# Shaping a nanobody interface against Immunity protein 51

The target was Immunity protein 51 from Cytophagales, possibly a single domain of it: MENIFPFKVYAIPEHLRVENALFGITANVESDPALEGYFYLFEKYGFGGGGLSWEEHITTILEEEAPVLLDQIQGFSTPATLLFYADSEDAVRRFMQLIVPIFADLGKLNKYFSQTDPSDFFE

The starting binder was a nanobody (VHH): DVQLVESGGGLVQPGGSLRLSCVASGFTIRRFPVGWVRQAPGKGLEWVSDILPLDMKEFADSVKGRFAISRDNAKNTLYLQMNRLKPEDTAVYYCARHQPLYFGRRGQGGLIAGQGTQVTVSS

The two are predicted to dock like this:
């Protein structure tokens, strides 16, 4: 599996696996300098911009576009880091296909946020 | 039945140290992001630190360089070593595990936390 900005992907070592999870999908939203512009954009709409905030928005997108995929991934994000566990290469690939076009470009993410109701989000 | 039980709090002078412990049951602490949040009198919850699978450690800016986080997998126990304590660190400290967000279940994610342990930093 390959990294696709802003996300990184790794195979979960066998001794750390939970149930069917095989891969981790991450973004170091607090520490990665390449992601600093994202905090400004999240703040503009009143969102926290940490890992939990990213997770909430991404799961909302998946709810609309590919709800079955949410049976194959689970979010375990922290305030500093977005983290999903995925059960397969196909789940990772589908995640990237749907989410990268929205999150890899701040202009596209801004458009997506402008179409959301901020009161529907808690993080 | 997931439980987290914190201990190790107390009264300490500025500049002092404390080590907090958190015994987890109902899950394997090594396999999930786990950490600490705190609540100062009259304030909301403030994130302090997390340790992720693969031992990535994260800290709030207010505690970086003063606090350390670790776990003992054989005892299923999480630790927070707090050094150079300041009056601003006075709070109830909670050990916490982040819960996954599920598609269509907004508001069901969040934290599983214990009852907390009081830390008071005062002259």

Residues are numbered sequentially along each chain, not by an antibody scheme.

The site centred on the target loop from F76 to T81. Binder residues F32, P33, W47, D50, L52 and H98 gathered around it, and binder E58 hydrogen-bonded to its T78 and T81. On one side, CDR1 and CDR2 covered a largely nonpolar target patch of Y10, P13, L16 and V18. On the other, CDR3 reached the target helix carrying E55 and E56.

Each variant was built on the baseline, the best design up to that point, and compared with it. All structures and outcomes here were computed, and none was measured.

## P100->Y/F103->V

This pair of CDR3 changes was predicted to bind more tightly and became the baseline. Proline 100 had rested against target Q74 and F76, whereas the tyrosine lay against target E55. Binder F103 had only grazed target L70, and the valine made no lasting contact. Binder M56 also settled onto target T81. This comparison alone could not divide the credit between the changes.

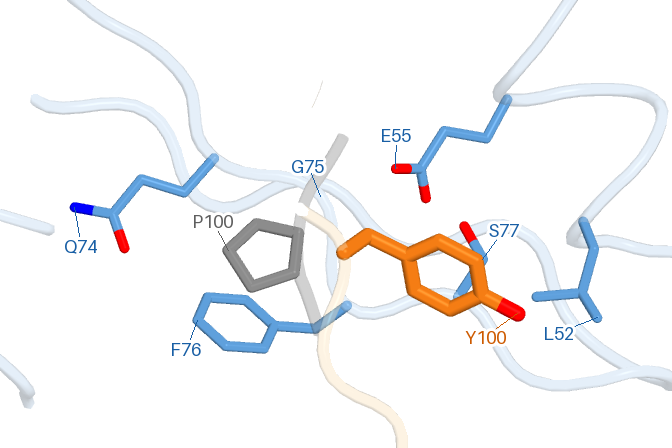
P100->Y, with the old side chain gray, the new one orange, and target residues including E55, Q74 and F76 blue. Dashes in these pictures mark polar contacts in a single prediction; the text goes by what most predictions agree on, which may be fewer bonds.

## E58->M

Methionine at this CDR2 position brought a large predicted loss and was dropped. The glutamate had hydrogen-bonded to target T78 and T81 while touching A80; the variant could not be placed reliably on the target. Methionine has similar reach but no carboxylate to accept bonds from threonine hydroxyls, a likely cause.

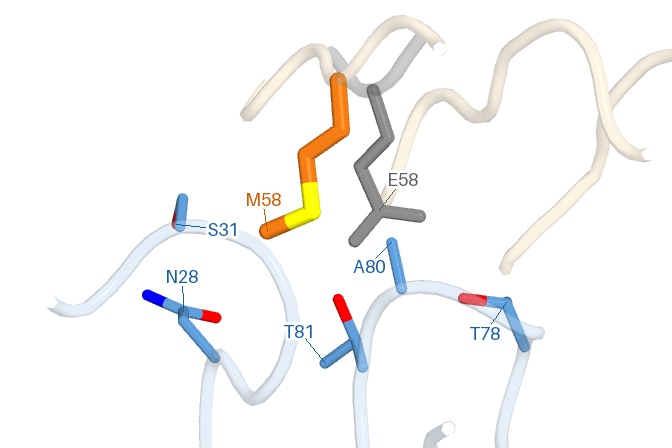
E58->M beside target T78, A80 and T81.

## R31->H/L52->R

The variant ranked far worse, so the baseline stood. In CDR1, R31 had lain against target L16 and V18 and bonded to the R17 backbone, while in CDR2, L52 had covered target T78 and T81. No dependable binding geometry emerged. A long, charged arginine may fit poorly against the threonines, but either change could have been responsible.

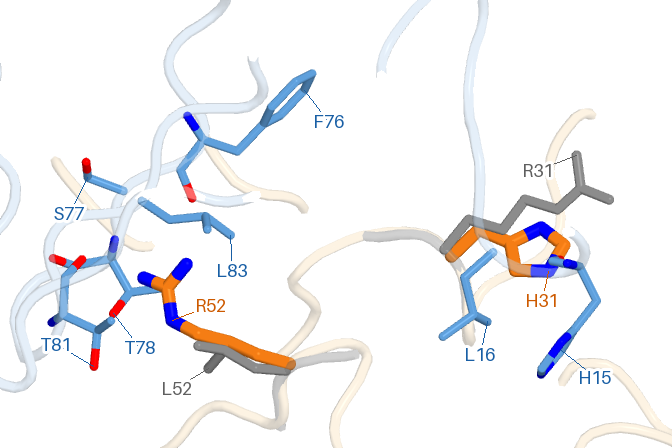
R31->H/L52->R laid onto the earlier design's pose, near target H15, L16, T78 and T81.

## E58->V

Valine was predicted to be severely damaging and was rejected. As with methionine, no convincing complex formed in the model. A short, branched hydrocarbon cannot reproduce the glutamate's hydrogen bonds to target T78 and T81. Similar results from such different shapes suggested that the missing polar group mattered more than size.

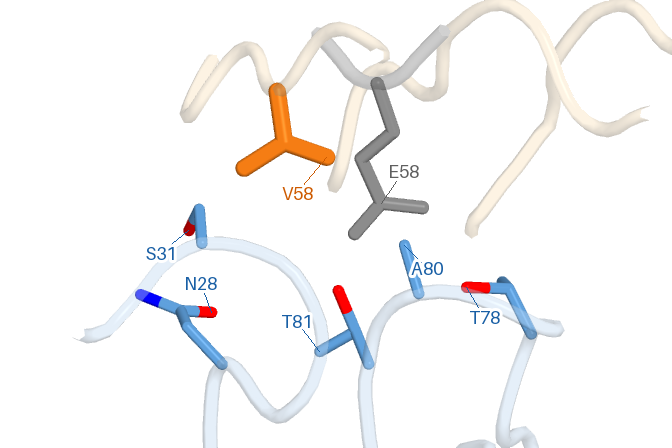
E58->V with target N28, S31, T78, A80 and T81.

## Y100->P

Returning to proline gave a large predicted gain and a new baseline. Position 100 left target E55 for F76, and neighbouring binder L101 regained its packing on target E55 and E56 and its backbone hydrogen bond to E55. Contacts from binder W47 to target A80 and binder Y102 to target T59 disappeared. Proline restricts the backbone and may have held CDR3 in a shape that presented L101 to the helix.

The design now differed from the start only by F103->V, which pointed to the valine as the source of the earlier gain. Its lack of contacts left the reason unclear.

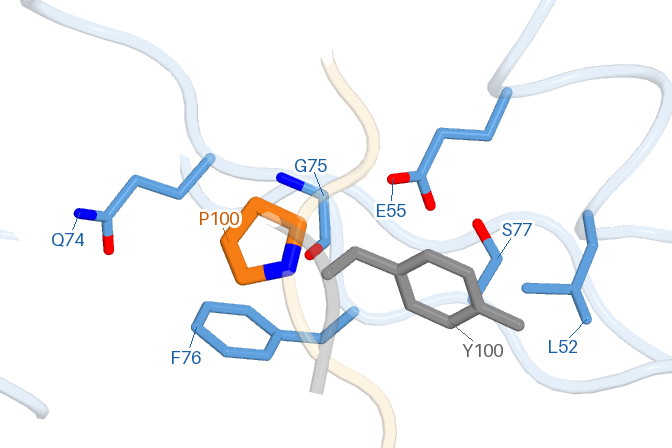
Y100->P among target E55, Q74, G75 and F76.

## R31->H/L101->R

Together, these changes were predicted to weaken binding, and neither was kept. Histidine 31 preserved the packing on target L16 and V18 but lost the arginine's hydrogen bonds to the target backbone at H15 and R17. Arginine 101 kept the backbone bond to target E55 and formed a salt bridge with E123, but gave up the leucine's packing on target L52, E55 and E56. The new charge pair apparently did not repay those losses.

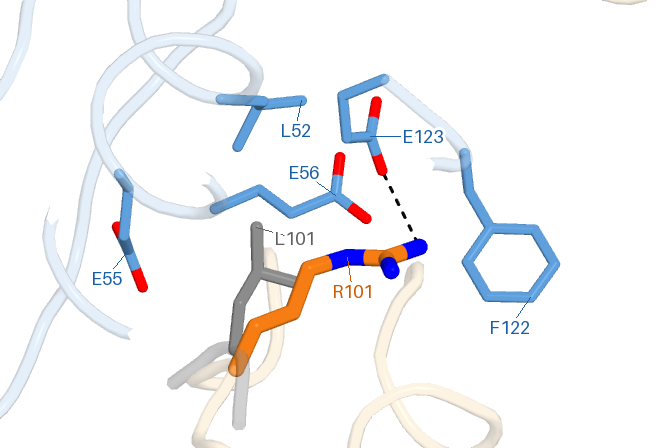
L101->R near target L52, E55, E56 and E123.

## R30->I

Isoleucine in CDR1 ranked better and was carried forward. The arginine had touched target H15 and L16, while the isoleucine touched only L16, so added contacts were not the explanation. A compact hydrophobic side chain may suit that leucine better than a flexible, charged one.

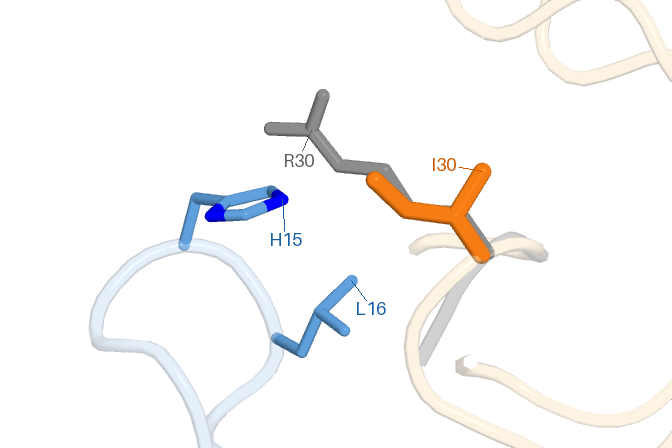
R30->I next to target H15 and L16.

## L101->R

On its own, this change produced a predicted loss and was set aside. The leucine had packed against target E55 and E56, with its backbone bonded to E55. The arginine merely brushed target E55 and G75. Although an acidic helix might seem to invite a positive charge, glutamates also have nonpolar stems, and leucine probably made good use of them.

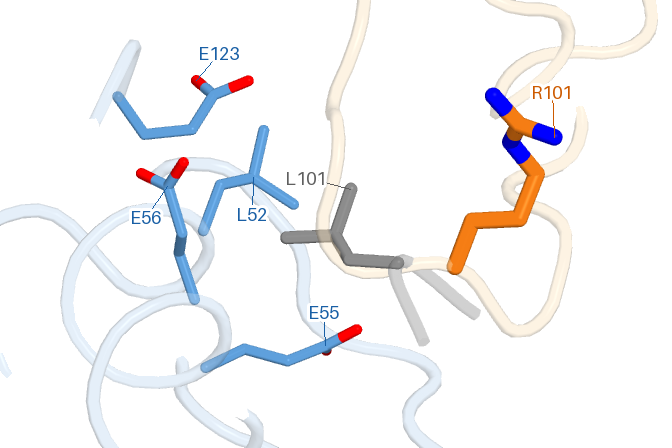
L101->R with target L52, E55, E56 and E123.

## G107->E

This framework change was predicted to be tolerated, with no advantage, and the baseline stayed. Neither glycine nor glutamate engaged the target consistently. Binder Y102 picked up a contact with target T59, to no evident effect.

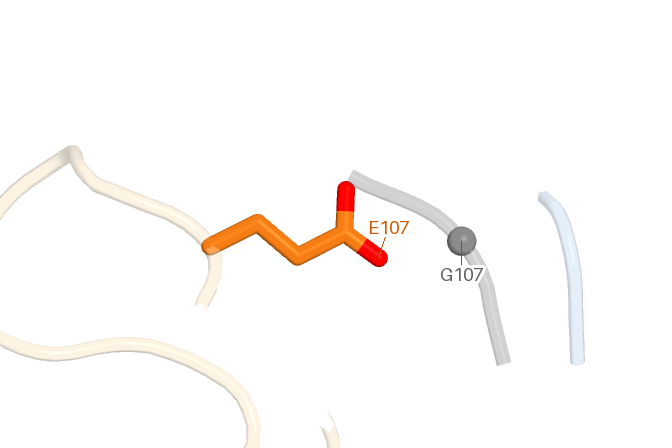
G107->E, with the old binder laid onto the new pose and no target residue near enough to draw.

## R31->W

With tryptophan here, the nanobody was predicted to bind far more weakly, so R31 remained. The arginine had combined packing on target L16 and V18 with a hydrogen bond to the H15 backbone, and its own backbone had bonded to target Y85. The variant had no trustworthy placement. A rigid, bulky indole may not fit where a slender chain with a polar tip did.

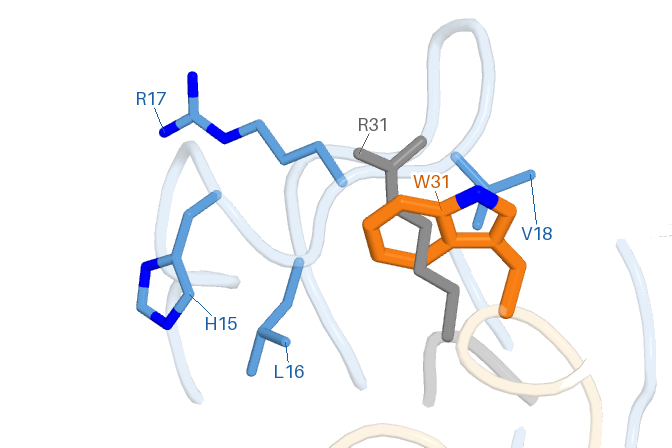
R31->W beside target H15, L16, R17 and V18.

## L101->P

Proline at this CDR3 position ranked worse and was discarded. The leucine's hold on target E55 and E56 dwindled to a glancing contact with E55. Proline has no backbone NH to donate to the glutamate and less reach for packing, and both shortcomings plausibly contributed.

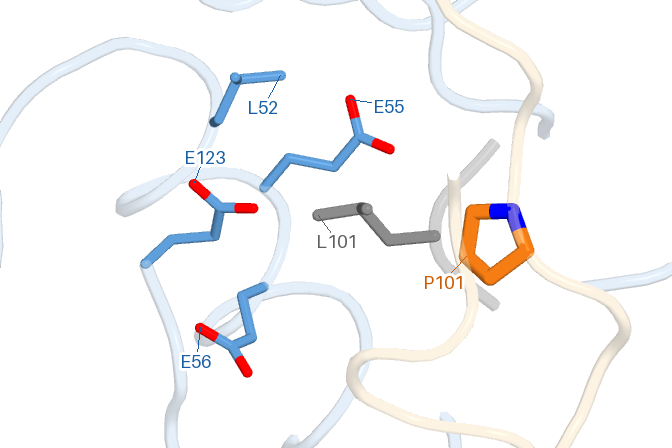
L101->P near target L52, E55 and E56.

## G109->S

The ranking was essentially unchanged, and the serine was not adopted. Like the glycine, it sat in the framework without a persistent target partner. Elsewhere, binder H98 gained a hydrogen bond to the target S77 backbone and binder L101 touched target L52, showing that extra modelled contacts need not lift a design.

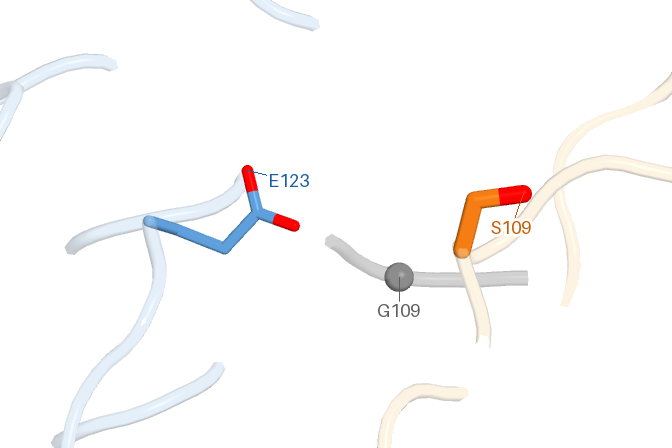
G109->S with target E123.

## G107->D

Aspartate was neutral in the prediction, leaving the baseline in place. It made no stable target contact, just as glycine and glutamate had not. This position probably lay too far from the target for a negative charge to matter.

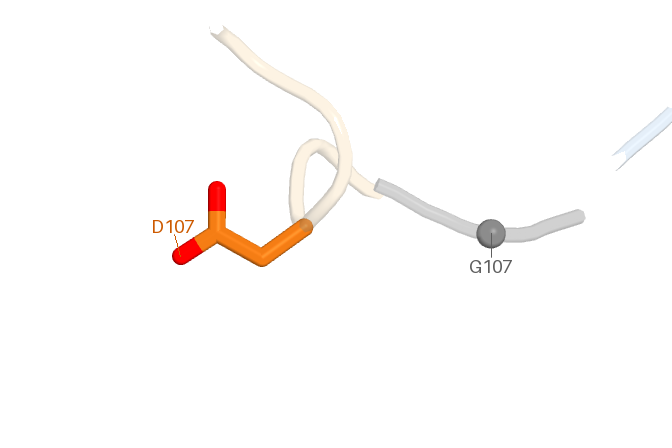
G107->D, with the old binder superposed on the new pose and no target residue within drawing range.

## I30->V/L52->I

A large predicted loss followed these changes, and both were dropped. Valine 30 still met target L16, as isoleucine had. At binder position 52, however, the leucine's packing on target T78 and T81 became marginal. Binder E58 lost its bonds to both threonines and bonded to target S31 instead, and binder M56 left T81, although binder D50 gained a bond to T78.

The disruption centred on CDR2, suggesting that isoleucine's branch near the backbone fitted poorly there, but neither change was tested alone.

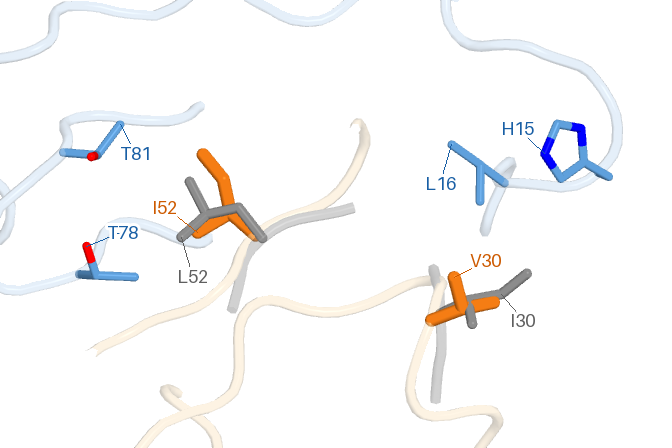
I30->V/L52->I with target H15, L16, T78 and T81.

## P100->N/R106->K

This variant was predicted to bind more weakly and was not retained. Asparagine 100 lay against target Q74 and G75, abandoning the proline's contact with F76. Framework position 106 had no regular target contact with either side chain. Position 100 was therefore the likelier cause, consistent with the earlier preference for proline over tyrosine.

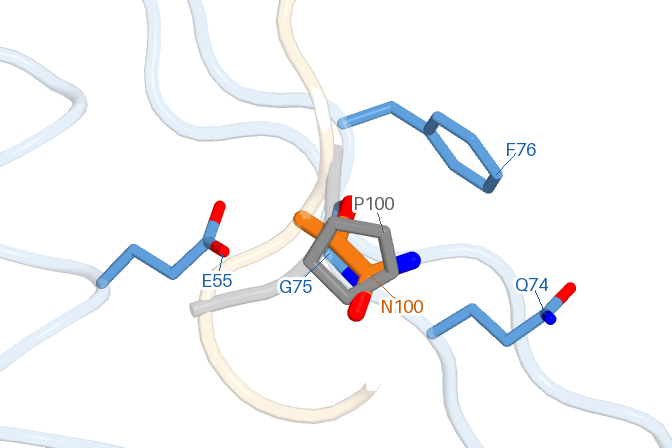
P100->N beside target Q74, G75 and F76.

## E58->P/L101->Y

The combination ranked worse, and the baseline held. Proline 58 kept the contact with target A80 but lost the bonds to T78 and T81. Tyrosine 101 left target E56 and both packed against and hydrogen-bonded to E55 and G75. The nanobody shifted, bringing its Y102 onto target D71, Q72 and I73, while binder R31, P33 and M56 lost their respective links to target Y85, L83 and T81.

The new CDR3 contacts may explain why the loss was milder than with other replacements of E58, though the paired changes left that uncertain.

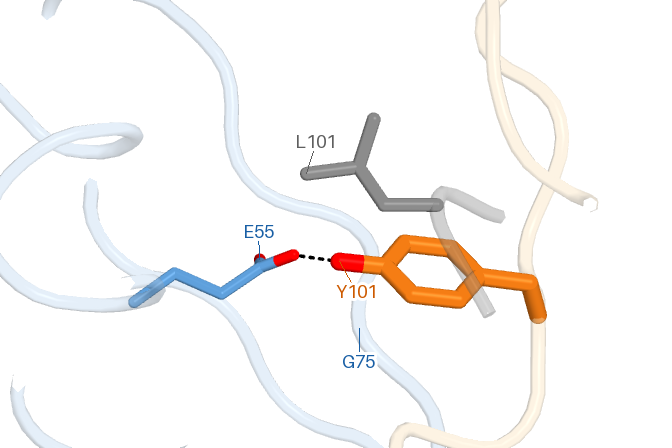
L101->Y near target E55 and G75, with the old binder laid onto the new pose.

## Q108->G

Removing this framework side chain made no appreciable predicted difference, so Q108 stayed. Neither residue held a contact with the target, matching the indifference of neighbouring positions 107 and 109.

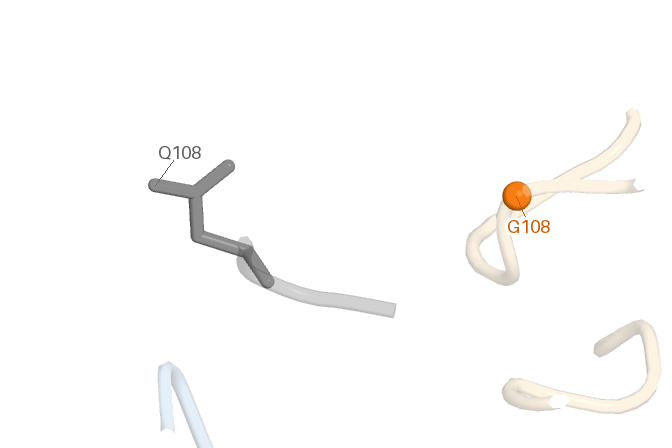
Q108->G, with the old binder overlaid on the new pose and no target residue close enough to show.

## H98->W/G109->P

These changes were predicted to be tolerated but offered no gain and were not kept. In CDR3, tryptophan retained the histidine's packing on target T78 and P79 and added target L52. Position 109 remained out of contact.

Binder L52 and E58 lost their links to target T78, and binder M56 left target T81. Meanwhile, binder D50 bonded to target T78, and E58 bonded to target S31 while keeping T81. The gains and losses may have roughly cancelled.

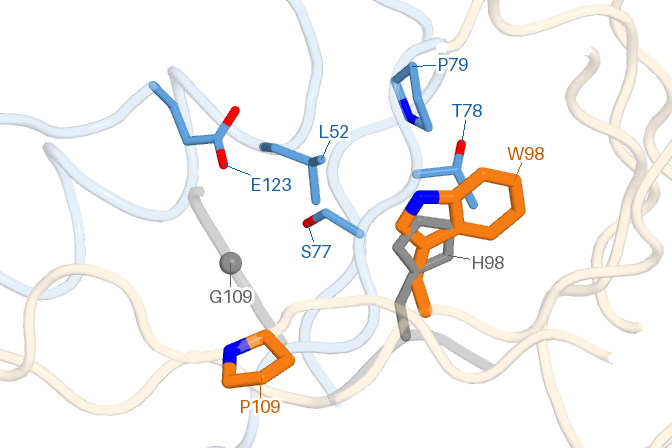
H98->W/G109->P with target L52, T78, P79 and E123.

## The final design: R30->I/F103->V

The best design carried R30->I/F103->V, ranked far better than the start and had a confidently predicted interface.

Its sequence was: DVQLVESGGGLVQPGGSLRLSCVASGFTIIRFPVGWVRQAPGKGLEWVSDILPLDMKEFADSVKGRFAISRDNAKNTLYLQMNRLKPEDTAVYYCARHQPLYVGRRGQGGLIAGQGTQVTVSS

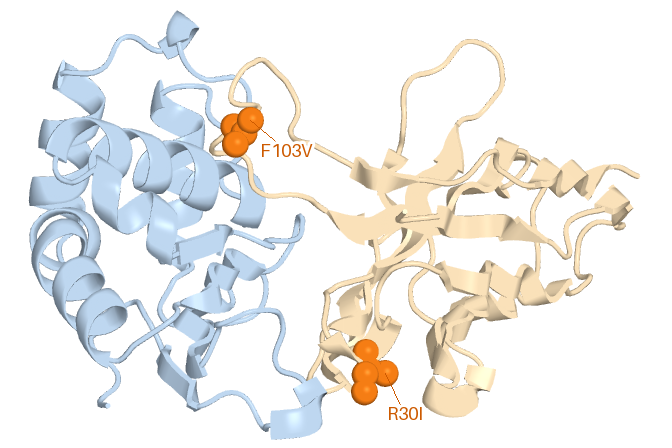
The final complex, with the target pale blue, the binder pale orange and the R30->I/F103->V side chains as orange spheres.

## What this target wants from a binder

The predictions favored a close fit around the target's F76 to T81 loop, with packing from binder F32, P33, W47 and L52 and a hydrogen-bond acceptor, glutamate, at position 58. On the target's L16 and V18 patch, they favored hydrophobic isoleucine at binder position 30 and arginine at 31, which could both pack and reach the target backbone.

In CDR3, the preferred residues were proline at 100 against target F76, leucine at 101 with its backbone NH available to target E55, and valine over phenylalanine at 103. Binder position 98 appeared to accept a larger aromatic ring, and the changes tried at 107 to 109 made little difference.

The predictions argued against nonpolar replacements for binder E58, tryptophan at 31, giving up P100, and arginine or proline at 101. Binder L52 also looked best left alone, although its replacements were tested only alongside other changes.